Target, an mRNA interferase from Actinomycetota: MNPGTIWYAKPDPTVGREQTGRRPVLVVSSSDFARNIPDLVVAVPLTSRDRGLRHHISVVGDDTNLESETWALCEQVRAISRSRLDRMVGTVDRATLEAVRGVIATFLDL

Starting nanobody binder, numbered sequentially: EVQLVESGGGLVQAGGSLRLSCVASGINIRNYIMAWYRQPPGNERDWVATIYGDWTFYADSVKGRFTVSRDNAKNTLYLQMNSLEPEDTATYYCWDNRARIWGQGTLVTVSS

Here is the predicted structure of the unmutated complex.
Amino acid sequence: MNPGTIWYAKPDPTVGREQTGRRPVLVVSSSDFARNIPDLVVAVPLTSRDRGLRHHISVVGDDTNLESETWALCEQVRAISRSRLDRMVGTVDRATLEAVRGVIATFLDL
Amino acid sequence: EVQLVESGGGLVQAGGSLRLSCVASGINIRNYIMAWYRQPPGNERDWVATIYGDWTFYADSVKGRFTVSRDNAKNTLYLQMNSLEPEDTATYYCWDNRARIWGQGTLVTVSS
């Protein structure tokens, strides 16, 4: 899984507050992570609902192949099983990826 | 109709400083992701810095030396480059993720 790719992910039935149904996610884990921990990715869920929060980063561009305006929910970053990744649909530009990663890093005091 | 125009590049000695500007027209840069990239001679474009809202993020190679900022009234993005090294030699590009366009670039040459 390359960082900056967008996938539809199957729901995880064990997580109570996880969004239901198949949802797009943005992979933020590094290539080194993928090589060393091949069964997992670290990803951020995407939503079509704009809540106006500054840590919900707008994901735009023709290469995303998303049907509507979309936001990355940085506070909901999580590890997910690679087997939940169903279909790759697109990519984000590097600046967007680094903004998402950067906001997450800020939340972790890095 | 959307344009980004970089300026401020030039020849500078190692240890010196430059400030690059990127003037945007046709779009408002407030509250959007903007970035600086650079393309060293004979190499691919590398990410340098991103600004989003009040947050700024930097490549490890430039942290502590480069500062990205913007002036919303002038619709201008800046890159302050301090303690320049020869490996900072590159054409520097401004990027706006909403318009998904590049500027024409401004050449920075750092001599030893």

All structures and binding effects described here come from computer predictions, not from experiments.

## Step 1: positions 33 and 57

Problem: What follows from changing the binder's I to S at position 33 and F to D at position 57?

Solution: Predicted binding is reduced, and the starting sequence remains the parent sequence. I33 rested against target A95, and F57 covered target A99, G102 and V103. S33 only grazes the target, D57 sits near the like-charged target E98, and the binder shifts. Lost nonpolar contact and repulsion may both contribute.

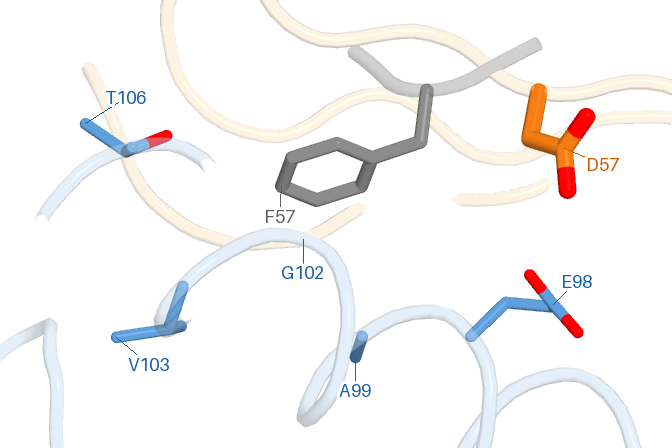
F to D at position 57 near target E98, A99, G102 and V103, with the old side chain gray, the new one orange and target residues blue. Here and below, any dashes link polar atoms that lie close in one sampled model; the discussion ignores those that don't recur across predictions.

## Step 2: positions 33, 35 and 97

Problem: How does the binder fare with I to P at position 33, A to L at position 35 and N to K at position 97?

Solution: Predicted binding is greatly reduced, so the parent sequence stays. The model cannot place this variant reliably. N97 had hydrogen-bonded to target T96, while I33 and, faintly, A35 met target A95. Proline may distort the strand, or the larger side chains may not fit.

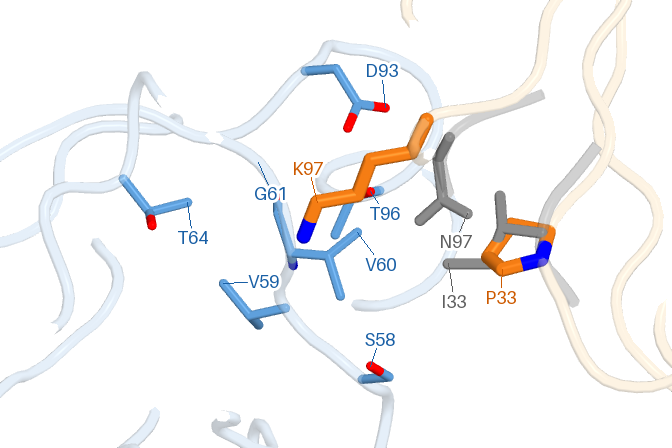
I to P at position 33 and N to K at position 97, overlaid on the parent pose near target V60, D93 and T96.

## Step 3: positions 52 and 57

Problem: What about Y to S at position 52 with F to Y at position 57?

Solution: The pair is dropped, as predicted binding is sharply reduced. No dependable pose emerges. Y52 lay against target I57 and hydrogen-bonded to the backbone of target R54, a reach serine probably lacks. Y57 also brings a hydroxyl to a largely nonpolar patch.

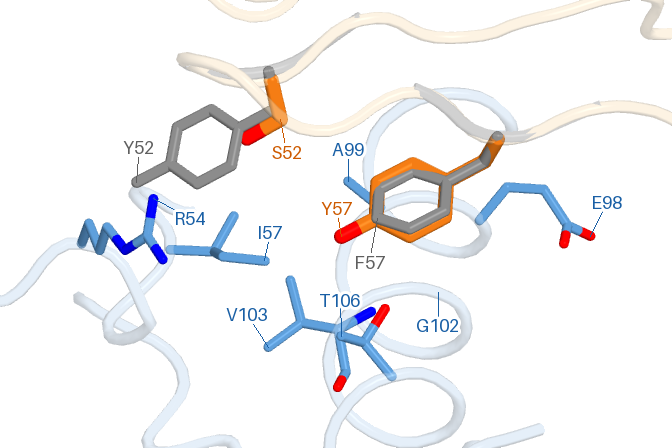
Y to S at position 52 and F to Y at position 57, overlaid on the parent pose near target R54, I57 and V103.

## Step 4: positions 52 and 57

Problem: What happens with Y to T at position 52 and F to L at position 57?

Solution: Again predicted binding is greatly reduced, and the parent sequence stands. The binder's placement is uncertain. Both side chains shrink, probably leaving target I57 and V103 less well covered.

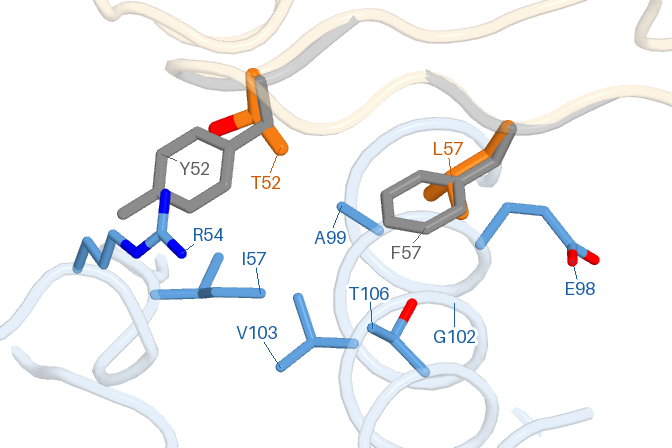
Y to T at position 52 and F to L at position 57, overlaid on the parent pose near target I57, A99 and V103.

## Step 5: position 50

Problem: What does T to S at position 50 do alone?

Solution: It leaves predicted binding much reduced and is not kept. T50 brushed target A95, E98 and A99, whereas S50 brushes only A95. Other binder residues gain contacts, so the contacts do not explain so large a loss.

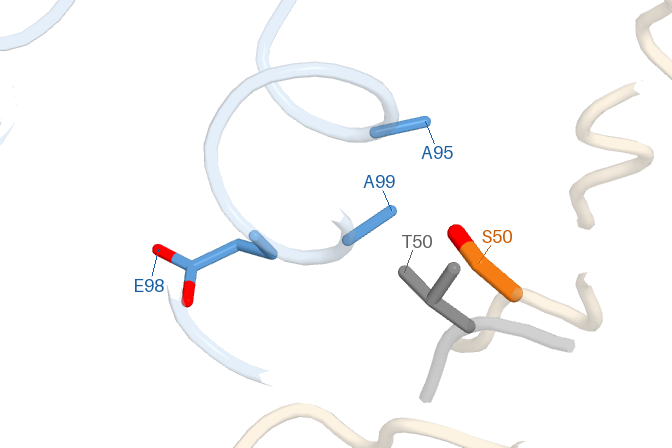
T to S at position 50 beside target A95, E98 and A99.

## Step 6: position 55

Problem: What is the effect of W to D at position 55?

Solution: Predicted binding is heavily reduced, and W55 stays. Its ring lay against target R54, H55 and V103, but the variant has no trustworthy pose. A small, charged side chain is probably a poor substitute on this partly hydrophobic surface.

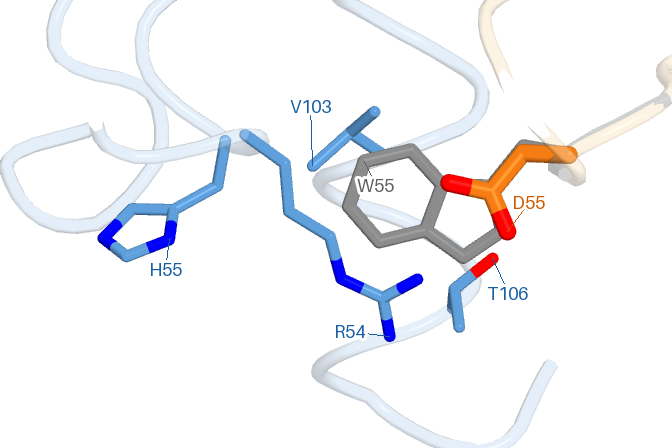
W to D at position 55, overlaid on the parent pose near target R54, H55 and V103.

## Step 7: position 53

Problem: How does G to N at position 53 affect the design?

Solution: Predicted binding is improved, making this the new parent sequence. G53 had no consistent target contact, and N53 lightly touches target R54, while binder W55 loses target H55. These small differences hardly explain the gain, though asparagine may steady the CDR2 loop.

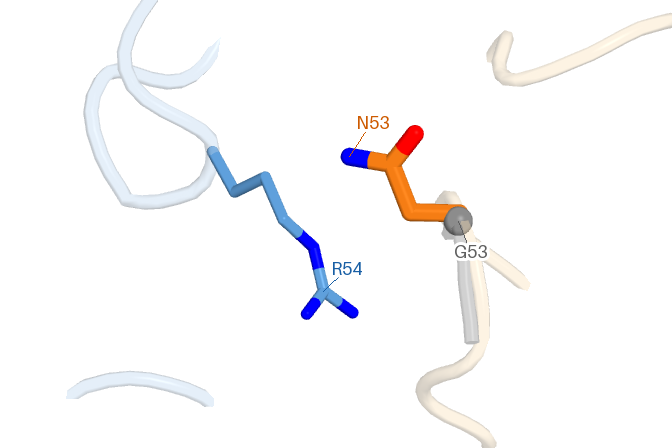
G to N at position 53 beside target R54.

## Step 8: positions 52, 98 and 100

Problem: What results from Y to D at position 52 and R to Y at positions 98 and 100?

Solution: With predicted binding greatly reduced, all are discarded. The model finds no convincing arrangement. The changes remove the ring against target I57, the R100 salt bridge to target D62 and a faint contact from R98 to target V60. Their effects cannot be separated.

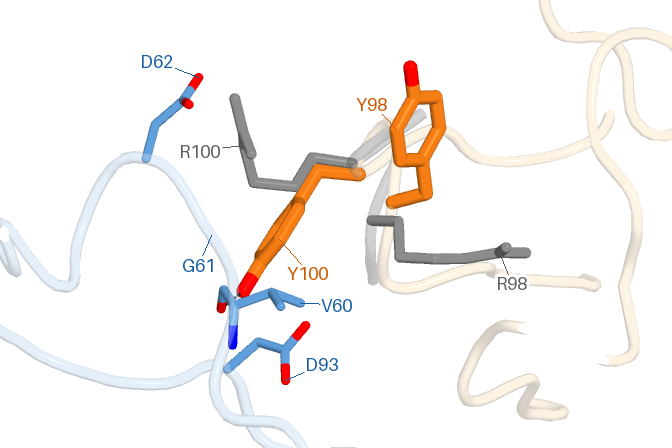
R to Y at positions 98 and 100 near target V60, G61, D62 and D93.

## Step 9: positions 35 and 55

Problem: How do A to G at position 35 and W to F at position 55 perform together?

Solution: Predicted binding is strongly reduced, so neither is adopted. The pose is unreliable. A35 grazed target A95, and W55 met target R54 and V103. Phenylalanine preserves an aromatic ring, while glycine may loosen the strand, but this step cannot assign the loss.

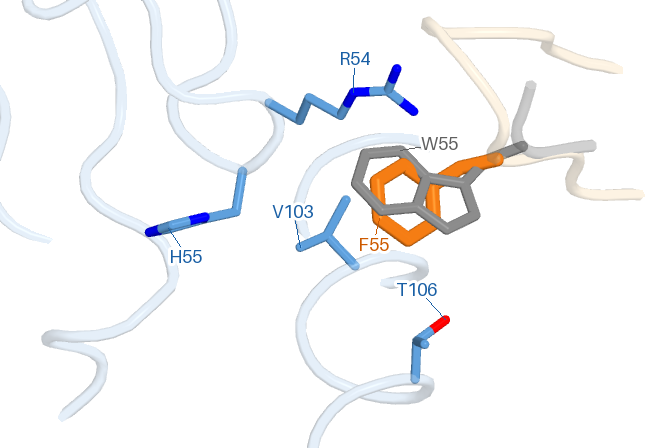
W to F at position 55 near target R54, H55, V103 and T106.

## Step 10: positions 54 and 57

Problem: What comes of D to E at position 54 and F to N at position 57?

Solution: Both enter the parent sequence, because predicted binding is improved. E54 retains the salt bridge to target R54. N57 trades the ring's contacts with target A99 and V103 for hydrogen bonds to the side chain and backbone of target E98, still touching G102. Binder N53 also gains a hydrogen bond to the backbone of target R54. A neutral amide plausibly suits the acidic E98, although neither change is tested alone.

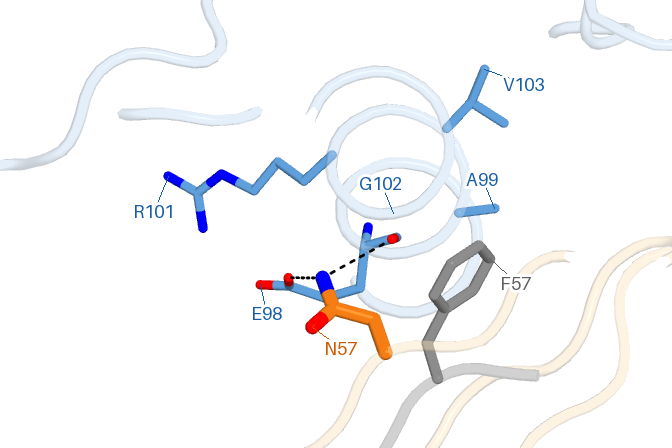
F to N at position 57 near target E98, A99, G102 and V103.

## Step 11: positions 54, 57 and 100

Problem: What follows from E to S at position 54, N to R at position 57 and R to K at position 100?

Solution: Predicted binding is reduced, and the parent sequence is retained. S54 loses the salt bridge to target R54, and binder N53 loses its hold there too. R57 pairs with target E98 but approaches the positive target R101. K100 adds a salt bridge to target D93. The new charge pairs apparently do not offset the losses.

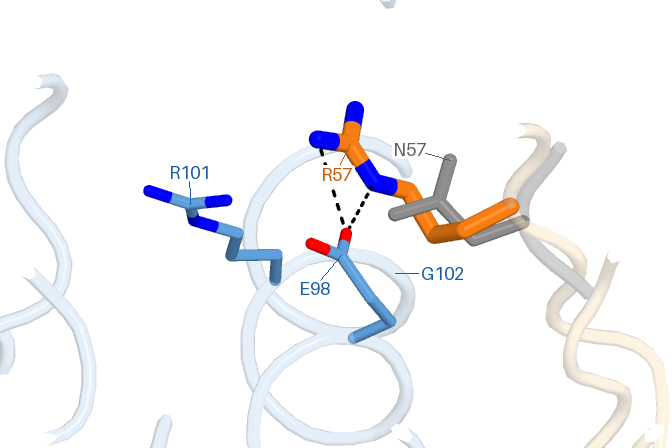
N to R at position 57 near target E98, R101 and G102.

## Step 12: positions 53 and 57

Problem: How does the binder respond to N to T at position 53 and N to Q at position 57?

Solution: Predicted binding is greatly reduced, so both asparagines stay. T53 loses the hydrogen bond to the backbone of target R54. Q57 still touches target E98 and G102, but without hydrogen bonds. Side-chain length and shape seem to matter as well as polarity.

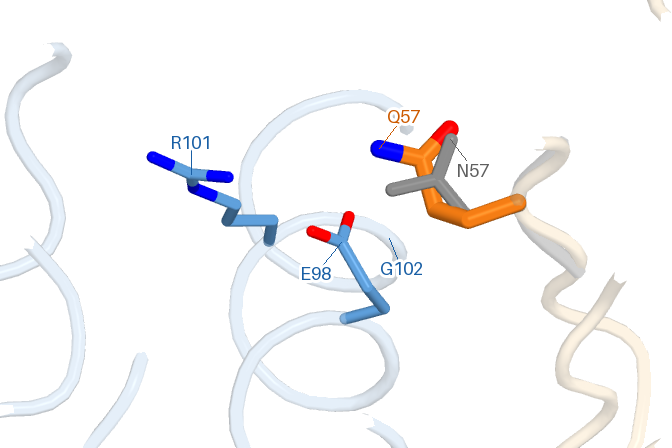
N to Q at position 57 near target E98, R101 and G102.

## Step 13: position 55

Problem: What does W to R at position 55 do?

Solution: This change is set aside, with predicted binding severely reduced. W55 spanned target R54, H55, G102, V103 and T106, whereas the variant cannot be positioned with confidence. Since aspartate also loses here, the patch appears to disfavor either charge.

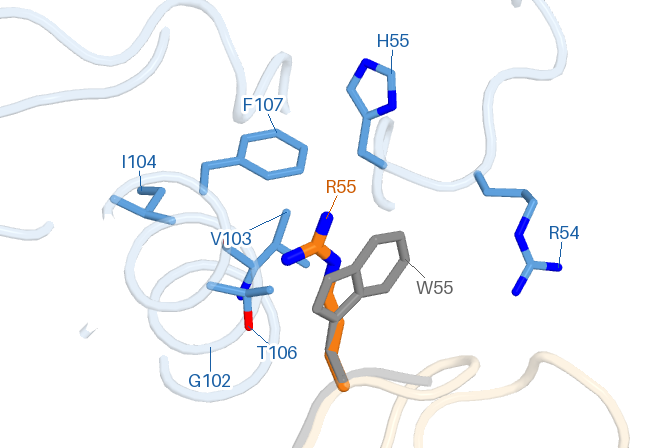
W to R at position 55, overlaid on the parent pose near target R54, H55, V103 and T106.

## Step 14: positions 33, 50 and 55

Problem: What is the result of I to V at position 33, T to S at position 50 and W to F at position 55?

Solution: Predicted binding is improved, and this becomes the parent sequence. V33 keeps the contacts with target A95, T96 and A99. S50 hydrogen-bonds to the backbone of target A95. F55 gives up target R54 and G102 but reaches F107, alongside H55, V103 and T106. Binder Y52 moves its hydrogen bond from target R54 to the backbone of H56. S50 and F55 both appeared in losing variants earlier, so their value probably depends on the surrounding residues.

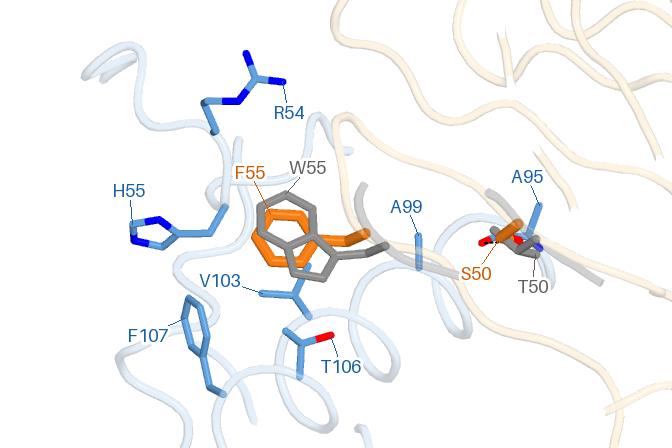
T to S at position 50 and W to F at position 55 near target H55, A95, A99, V103 and F107.

## Step 15: position 52

Problem: What happens with Y to D at position 52 alone?

Solution: Predicted binding is greatly reduced, and Y52 remains. No credible pose is found. Tyrosine both hydrogen-bonded to target H56 and leaned against H56 and I57, and a short acid probably cannot fill that double role.

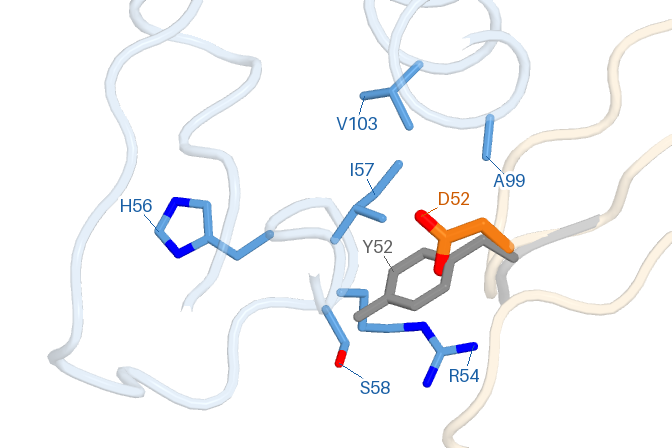
Y to D at position 52, overlaid on the parent pose near target H56, I57 and S58.

## Step 16: positions 53 and 57

Problem: What about N to D at position 53 with N to T at position 57?

Solution: The parent sequence holds, since predicted binding is much reduced. D53 exchanges its hydrogen bond to the backbone of target R54 for a salt bridge. T57 bonds to the backbone of target E98 but no longer to its side chain. Binder F55 also loses target H55 and F107, suggesting a poorer fit across the loop.

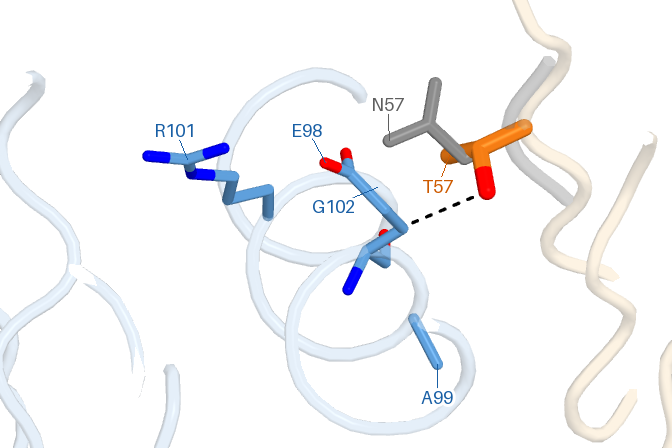
N to T at position 57 near target E98, A99 and G102.

## Step 17: positions 52, 53 and 54

Problem: How do Y to T at position 52, N to S at position 53 and E to S at position 54 fare?

Solution: Predicted binding is sharply reduced, and none is kept. T52 and S53 still touch target I57 and R54 respectively, but both backbone hydrogen bonds disappear, as does the E54 salt bridge. The shorter side chains probably cannot reach their partners.

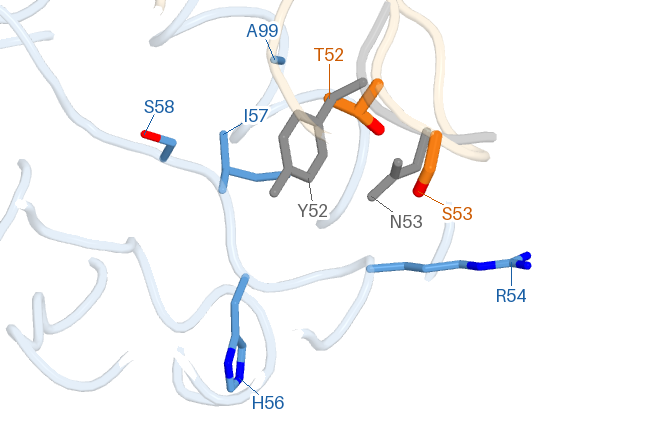
Y to T at position 52 and N to S at position 53 near target R54, H56 and I57.

## What the predictions favor

The best design comes from step 14 and carries V33, S50, N53, E54, F55 and N57. Its predicted binding is greatly improved over the start, with a confidently modelled interface.

Final sequence: EVQLVESGGGLVQAGGSLRLSCVASGINIRNYVMAWYRQPPGNERDWVASIYNEFTNYADSVKGRFTVSRDNAKNTLYLQMNSLEPEDTATYYCWDNRARIWGQGTLVTVSS

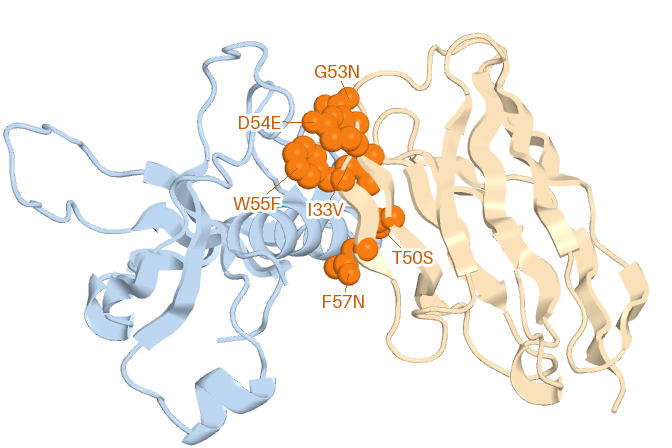
The final complex, with the target pale blue, the binder pale orange and side chains that differ from the start as orange spheres.

The predictions favor a binder whose CDR2 carries much of the interface. Tyrosine at position 52 covers target H56 and I57, and asparagine at 53 and an acid at 54 hold target R54. An aromatic ring at 55 meets target H55, V103, T106 and F107, while asparagine at 57 hydrogen-bonds to target E98.

Binder V33, Y37, W47 and S50 surround target A95, with serine favored only in combination. In CDR3, W95 and N97 hydrogen-bond to target D93 and T96.

The predictions argue against shrinking position 52, charging position 55 or giving up the hydrogen bonds of N53 and N57, though much of this evidence comes from combined changes. A new salt bridge is no guarantee of better predicted binding when the surrounding fit suffers.